Reshaping a nanobody against a peptidase A2 domain

The surface this nanobody covers is a group of β-strands and their neighbouring loops, where exposed backbone lies among hydrophobic and charged side chains. It belongs to a peptidase A2 domain-containing protein from Entotheonella. All structures here come from modelling, and effects on binding are predicted from those structures, not measured.

Target sequence: MQTFEIDPSQEIPLVTSRIYGPRGTRRVQLVFDTGAGKTQFHTPVLESIGYSATQAIQMLSMSGPAGPIQEGYSIMLQQIRVLGKTFAEVEVGVFDFDSLSEDGIDGLLGFDLIREFHLEMNGPRGELIVY

Starting nanobody: QVQLVESGGGVVQTGDSLMLSCTVSGHTVSIASMGWFRQTPRKQREFVAAILIRRDKTIYGNSVKGRFTVSRDNAKNMVYLRMNSLKPEDTAVYFCAVPLPNDGSSRGGYGPEYWGQGTQVTVSS

In silico complex, binder last:
């Protein structure tokens, strides 16, 4: 059992993670988002550690109920460490998240990874508990 | 119904140029991002080039940058790949692809991706 803090004063839950790439590692802030089907990153975040569109696996096009169509691609992320667990060779989305970037948010932790955890969220205590 | 048909492939010599075409029906290229990928029997599919319409951006794979150019003709609803200074390593089946968004009924997510049948390019030594 391991407990992680989420800031209850924030309007959205954030988790800190570490991502690994060809030119280093980076600490990232991700929205904990069970409604996102795939883990995704803001383009400059991945480029800063050596990923680029030249490694694209697929072209992606995404729309939300109220949002504009977003265009991007997927890449194979070498590793991500999040909530005490390391995942290797994860296909992730790459999009420009201009509005989220202004708030220091680097991407979304999606259900593709979240479903791999046994979690309890204690909102009043600001805690994510991993069993 | 979206259909993609590649054409313009063939057998050429090292150093030659070739232009591939992708004819699109059932969708409008002026509002769609388009990509080119290639595949040989022994390797995974490789990214070649793309037009990202809403980002107003073109992107090229490292092995083709400076030699290949992607473009479109909105009036003919076509996308092109001009390949200059061809090398034997460029031998592959070339595919165009369109990633369309979801039909608007879901909470967000990726829509279907459509591919052409491919066109063979063979570059002799």
């Amino acid at each position: 059992m391991q407990t992680f803090e989420i800031d209850p004063s924030q309007e959205i839950p954030l988790v800190t993670s570490r991502i690994y790439g060809p030119r280093g590692t980076r600490r990232v802030q991700l929205v904990f988002d069970t409604g996102a089907g795939k883990t995704q990153f803001h383009t400059p975040v991945l480029e800063s550690i050596g990923y680029s569109a030249t490694q694209a696996i697929q072209m992606l096009s995404m729309s939300g109920p109220a949002g504009p169509i977003q265009e991007g691609y997927s890449i194979m992320l070498q590793q991500i460490r999040v909530l005490g667990k390391t995942f290797a060779e994860v296909e992730v989305g790459v999009f420009d998240f201009d509005s989220l970037s202004e708030d220091g948010i680097d991407g979304l932790l999606g259900f593709d990874l979240i479903r791999e955890f046994h979690l309890e969220m204690n909102g009043p205590r600001g805690e994510l508990i991993v069993y | 119904q979206v259909q993609l048909v590649e054409s313009g492939g063939g057998v050429v010599q090292t150093g030659d140029s070739l232009m591939l075409s992708c004819t699109v029906s059932g969708h409008t290229v002026s509002i769609a991002s388009m990509g080119w990928f290639r595949q040989t029997p022994r390797k995974q599919r490789e990214f070649v080039a793309a037009i990202l319409i809403r980002r107003d951006k073109t992107i090229y794979g490292n092995s083709v940058k400076g030699r290949f150019t992607v473009s479109r003709d909105n009036a003919k609803n076509m996308v092109y790949l001009r390949m200059n200074s061809l090398k034997p390593e460029d031998t592959a089946v070339y595919f165009c692809a369109v990633p369309l968004p979801n039909d608007g009924s879901s909470r967000g997510g990726y829509g279907p991706e459509y591919w052409g049948q491919g066109t063979q390019v063979t570059v002799s030594s």

Residues are numbered sequentially along each chain, not by an antibody scheme. At the start, the binder's framework and its CDR2 and CDR3 loops gather around target Met59. CDR1 and CDR2 form hydrogen bonds with target Glu71, while CDR3 runs alongside target Met59 to Met62. Every replacement is made in the binder, and each variant is built on the best design so far and compared with it.

What happens when p.Gly111Met adds a side chain in CDR3? Predicted affinity falls, and the starting design stays. The glycine makes a backbone-to-backbone hydrogen bond with target Ser61. Methionine could in principle keep that bond, but this variant has no reliable modelled pose, so the contacts cannot explain the loss.

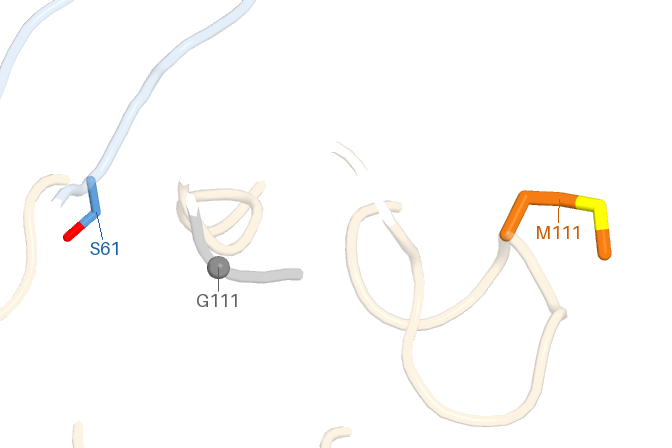
The p.Gly111Met variant is laid onto the earlier pose beside target Ser61, with the old side chain gray, the new one orange and target residues blue. Throughout, dashed lines are the polar contacts of just the one model drawn; only those that persist from model to model count as bonds in the text.

How does p.Ser33Tyr in CDR1 fare? It is inferior by the score and is set aside. The serine donates a hydrogen bond to target Glu71, whereas the tyrosine variant cannot be placed with confidence. Tyrosine also has a hydroxyl, but holds it at the end of a large ring that may not fit here.

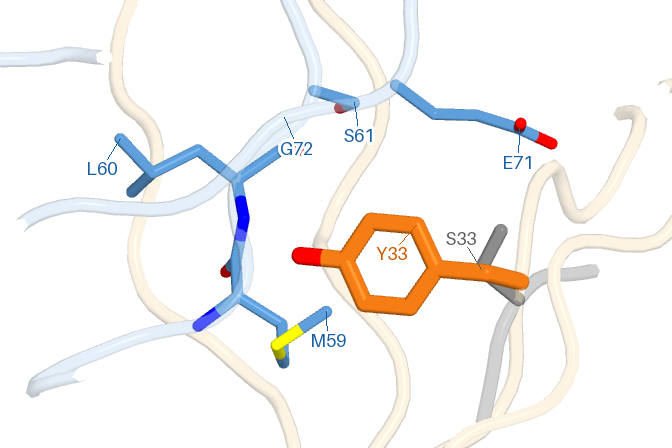
The p.Ser33Tyr site is shown with target Met59, Leu60, Ser61, Glu71 and Gly72.

And p.Ala32Ser, one position earlier? This variant outperforms the start in silico and becomes the best design so far. The alanine has no consistent contact, but the serine rests against target Glu71. New hydrogen bonds also appear from binder Arg54 to the backbone of target Ile69, from the backbone of binder Arg55 to target Glu71, and from binder Tyr110 to target Gln40. A small polar group seems to suit this acidic neighbourhood and may help the nearby loops settle.

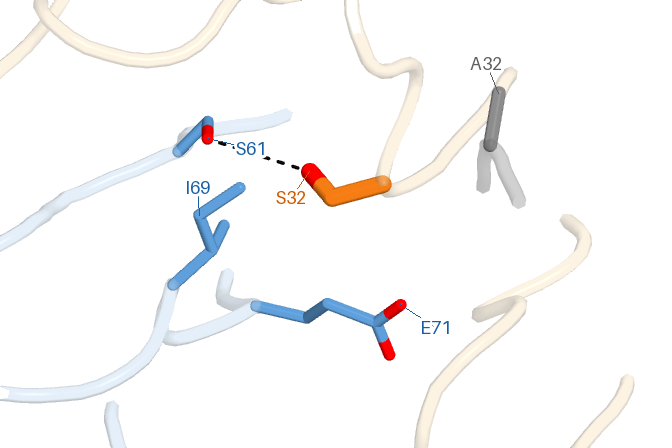
Target Ser61, Ile69 and Glu71 are drawn around p.Ala32Ser.

What comes of combining p.Ser30Asp in CDR1, p.Arg55Gln in CDR2 and p.Leu100Glu in CDR3? Computed binding goes down, and none is kept. Binder Asp30 only grazes target Ile69, and Glu100, like the leucine before it, only grazes target Ser61. Binder Gln55 forms hydrogen bonds with target Glu71 but lacks the arginine's salt bridge to target Asp96. The binder also loses its Arg54 and Pro101 contacts with target Ile69 and its Tyr110 bond to target Gln40. Removing a positive charge and adding two negative ones may be unfavorable near an acidic patch, though the individual effects cannot be separated.

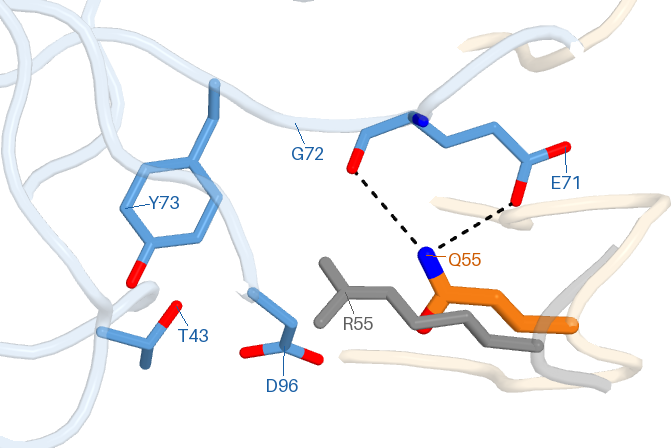
The p.Arg55Gln replacement appears with target Thr43, Glu71, Gly72, Tyr73 and Asp96.

Where does p.Pro101Asn in CDR3 lead? It is predicted to be damaging and is dropped. The proline packs against target Ile69, while the asparagine finds no lasting partner. Binder Tyr110 also loses target Met62, and binder Glu113 loses its hydrogen bond to the backbone of target Met59. Proline restricts backbone motion, so these more distant losses may reflect a looser loop.

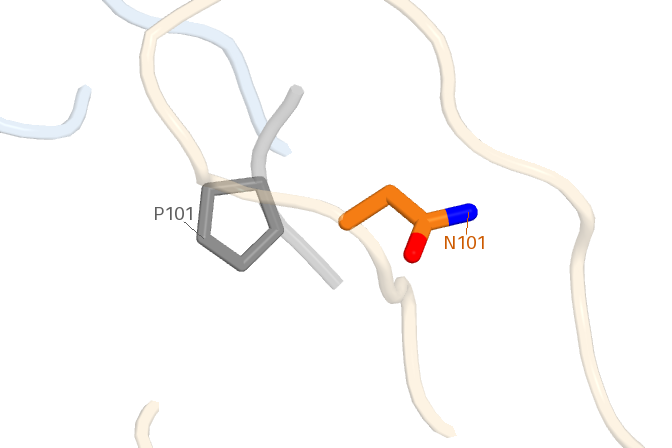
For p.Pro101Asn, the old binder is laid onto the new pose, with no target residue near enough to draw.

What about p.Ser32Gly, p.Pro99Thr and p.Gly111Arg together, spanning CDR1 and CDR3? Predicted affinity falls sharply, so the best design so far stands. Beforehand, binder Ser32 touches target Glu71, Pro99 lies against target Met59, Leu60 and Ser61, and Gly111 bonds to the backbone of target Ser61. Afterwards there is no dependable pose. Three contact sites change at once, and no single one can be blamed.

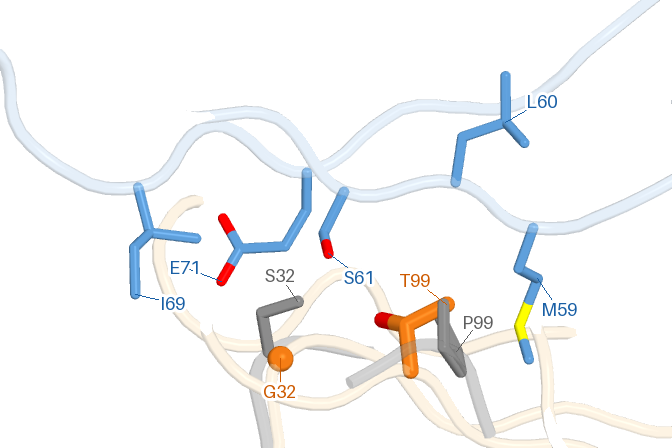
The p.Pro99Thr and p.Ser32Gly sites are shown with target Met59, Leu60, Ser61, Ile69 and Glu71.

How do p.Ala50Leu and p.Leu52Lys in CDR2 fare alongside p.Gly109Glu in CDR3? The variant underperforms in silico and is not retained. Binder Leu50 still meets target Met59, and position 109 remains barely in contact. Binder Lys52 trades the leucine's packing on target Glu71 for a salt bridge to target Asp96. Although binder Ser32 gains a hydrogen bond to target Glu71, the backbones of binder Ile53 and Arg54 lose theirs. The new charge pair may not make up for disturbing that backbone grip.

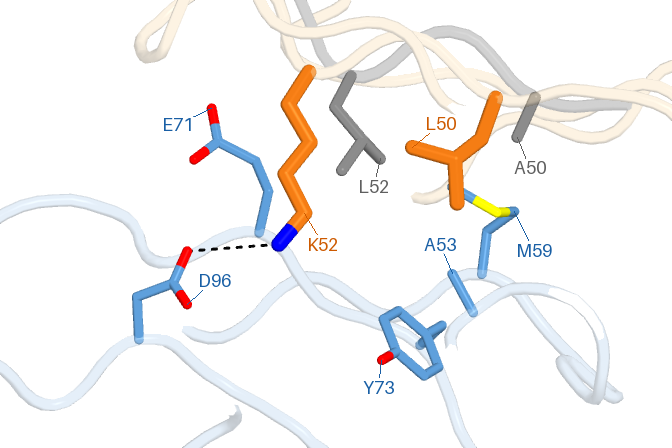
Target Ala53, Met59, Glu71, Tyr73 and Asp96 accompany p.Leu52Lys and p.Ala50Leu.

Does p.Asn102Ser in CDR3 make a difference? It is predicted to be tolerated, with about the same result, and the asparagine stays. Both small polar side chains merely brush target Ser63, so there is probably little to gain or lose.

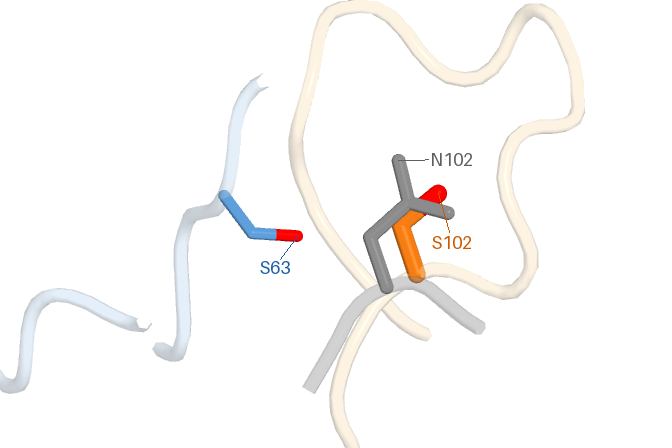
The p.Asn102Ser replacement is shown beside target Ser63.

What does p.Gly111Met do now that the binder carries Ser32? Computed binding is essentially unchanged, and the glycine is retained. The methionine makes no steady contact, the backbone bond to target Ser61 disappears, and binder Pro101 leaves target Ile69. These losses do not explain the even result. The contrast with the first attempt suggests that this replacement depends on the sequence around it.

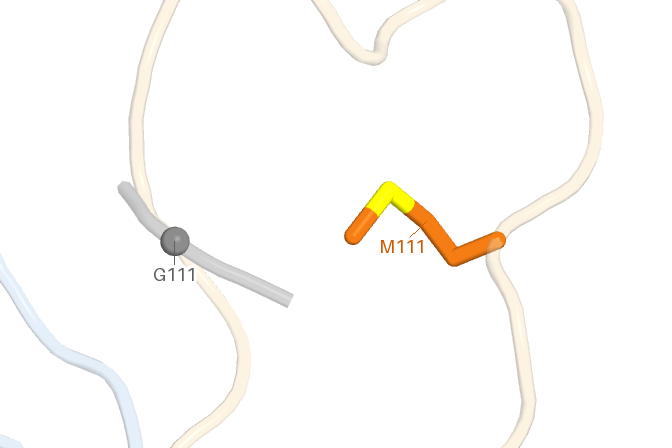
The old binder is laid onto the new pose for p.Gly111Met, with no target residue within drawing range.

How does the binder respond to p.Ser30Thr in CDR1? Predicted affinity holds about level, and the replacement is not carried forward. Neither residue engages the target consistently. Binder Arg54 loses its hydrogen bond to the backbone of target Ile69, which suggests that this bond is dispensable.

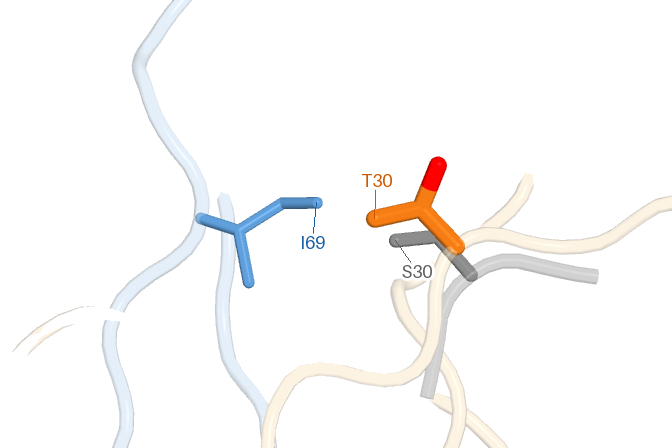
Target Ile69 is drawn near p.Ser30Thr.

What follows from p.Ser33Arg in the same loop? The variant is far inferior by the score and is discarded. In the best design so far, the serine lies lightly against target Met59, Leu60 and Glu71; with arginine, no credible pose emerges. A positive charge might seem a good match for the glutamate, but the results for tyrosine and arginine both suggest that there is too little room.

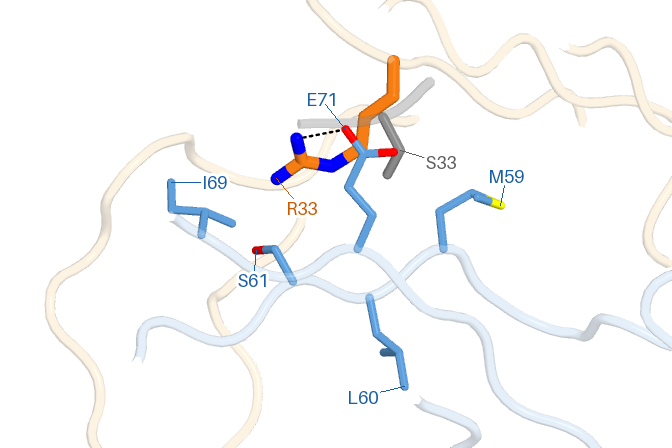
The p.Ser33Arg site is shown with target Met59, Leu60, Ser61, Ile69 and Glu71.

What happens when CDR3 takes p.Tyr110Trp, p.Gly111Met and p.Glu113Leu at once? The combination is predicted to be advantageous, and all three enter the best design so far. Binder Trp110 keeps the tyrosine's packing on target Lys38, Leu60 and Met62, gives up target Phe95 and the bond to Gln40, and reaches target Val92 and Gly93. Binder Met111 now preserves the backbone bond to target Ser61 while packing against target Ser61, Met62 and Ile69. Binder Leu113 lies against target Met59, replacing the glutamate's hydrogen bond to that residue's backbone and its contact with target Gln58.

Elsewhere, binder Leu52 and Ile59 gain contacts with target Gly72 and Tyr73, while binder Phe37 loses target Ile57 and Met59. Broader hydrophobic coverage of the strands plausibly accounts for the improvement. Met111 alone brought no gain, however, and the other two are never tested separately, so the credit belongs to the group.

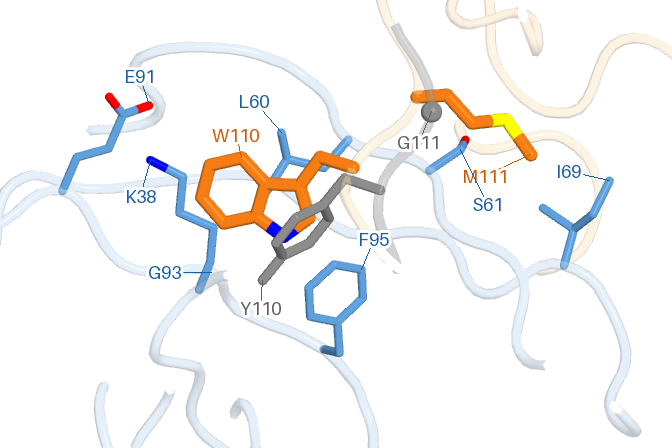
Target Lys38, Leu60, Ser61, Ile69, Glu91, Gly93 and Phe95 are drawn around p.Tyr110Trp and p.Gly111Met.

What is the effect of p.Ala97Met at the base of CDR3? Computed binding goes down steeply, and the alanine remains. Its methyl group just reaches target Met59, and the methionine variant yields no trustworthy pose. Several binder residues already surround that target side chain, so a longer neighbour may crowd them.

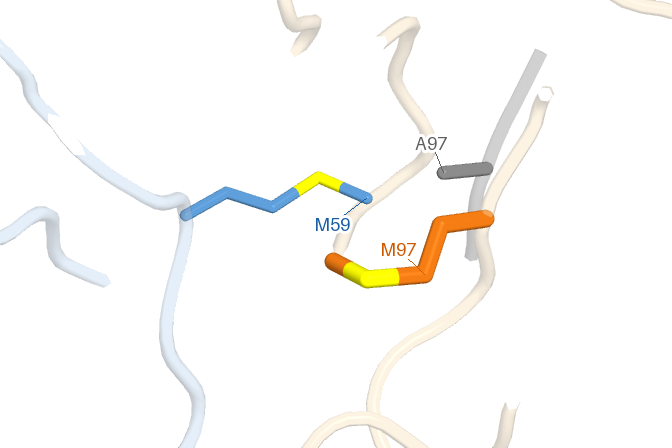
The p.Ala97Met replacement appears beside target Met59.

How does p.Gly109Gln in CDR3 turn out? Predicted affinity rises, making this the best design so far. The glycine skims target Ser61, Met62 and Ser63, and the glutamine extends that light contact to the target loop of Gly35, Ala36 and Gly37. Binder Phe37 and Pro99 gain packing on target Met59, and binder Arg107 on target Pro65, while binder Arg54 loses a hydrogen bond to target Ile69 and binder Lys65 leaves target Thr54. Since the glutamine itself touches so lightly, the benefit may come from how it positions CDR3.

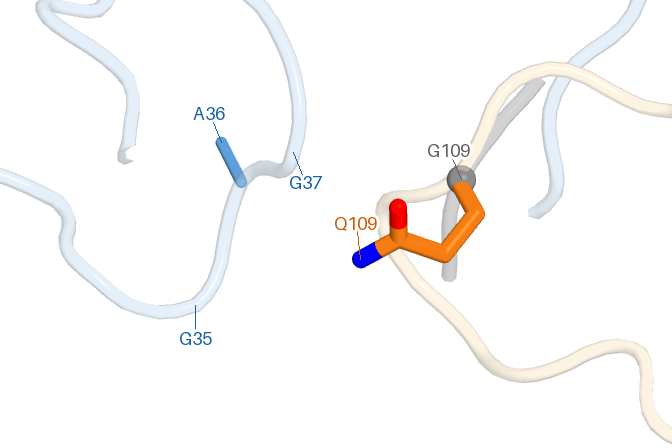
The p.Gly109Gln replacement is shown with target Gly35, Ala36 and Gly37.

What does p.Pro99Leu do in the same loop? It underperforms by a wide margin in silico and is left out. The proline sits against target Met59 and Ser61, whereas the leucine variant has no convincing pose. Both residues are hydrophobic, so the compact ring or its hold on the backbone probably matters. That would also fit the earlier variant containing threonine here.

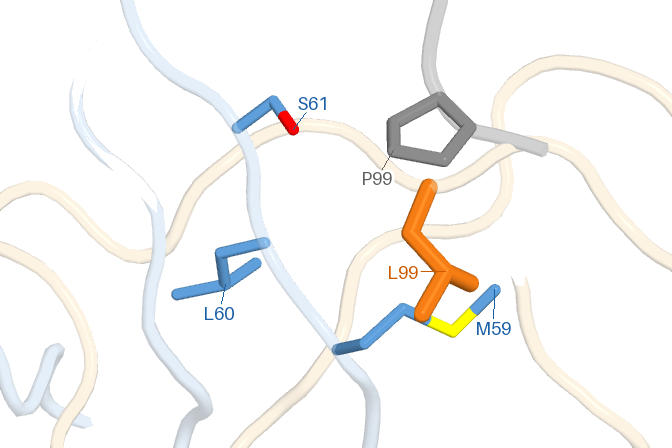
The p.Pro99Leu variant is laid onto the earlier pose, with target Met59, Leu60 and Ser61.

And what of p.Pro101Ala, two positions along? Computed binding goes down, so the proline is kept. In this background neither residue steadily touches the target. Even so, binder Leu52, Arg55 and Arg107 lose packing on target Gly72, Asp96 and Pro65, respectively, while binder Asn62 gains target Thr54. As with asparagine, the likely cost is a change in loop shape.

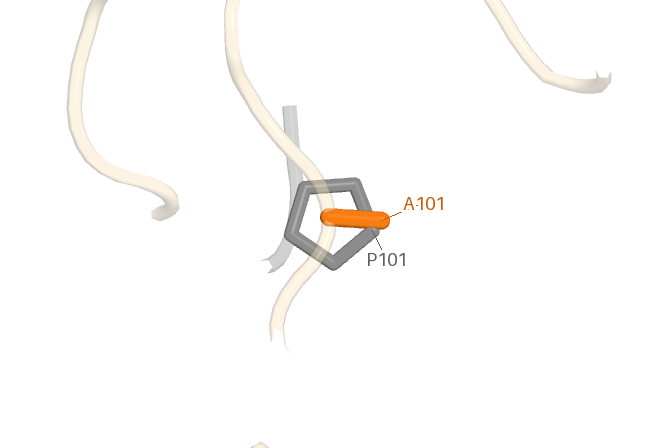
The p.Pro101Ala site is shown, with no target residue close enough to include.

The best design overall carries p.Ala32Ser, p.Gly109Gln, p.Tyr110Trp, p.Gly111Met and p.Glu113Leu. It is far superior to the start by the score, and its interface is modelled with confidence.

Final nanobody: QVQLVESGGGVVQTGDSLMLSCTVSGHTVSISSMGWFRQTPRKQREFVAAILIRRDKTIYGNSVKGRFTVSRDNAKNMVYLRMNSLKPEDTAVYFCAVPLPNDGSSRGQWMPLYWGQGTQVTVSS

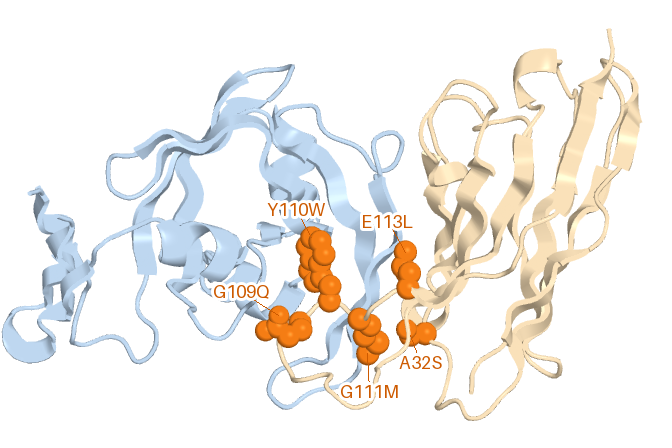
The whole final complex shows the target in pale blue, the binder in pale orange and the side chains that differ from the start as orange spheres.

For this target, the predictions favor hydrophobic packing supported by backbone hydrogen bonds. Target Met59 is enclosed by binder Phe37, Phe47, Ala50, Pro99 and Leu113. A large aromatic side chain at binder position 110 covers target Lys38, Leu60, Val92 and Gly93, and works together with Met111 and Leu113. The backbone of binder Met111 pairs with target Ser61, and that of Gly108 with target Gly37 and Ser63, beside a neutral, polar glutamine at binder position 109.

On the acidic side, the predictions favor keeping the backbone bonds from binder positions 53 to 55 to target Glu71, and the salt bridge from binder Arg55 to target Asp96. Small serines suit binder positions 32 and 33, and both end up hydrogen-bonded to target Ser61. The changes to avoid are bulk at binder positions 33 and 97, loss of the prolines at 99 and 101 and, less certainly, added negative charge or a new salt bridge that displaces the CDR2 backbone.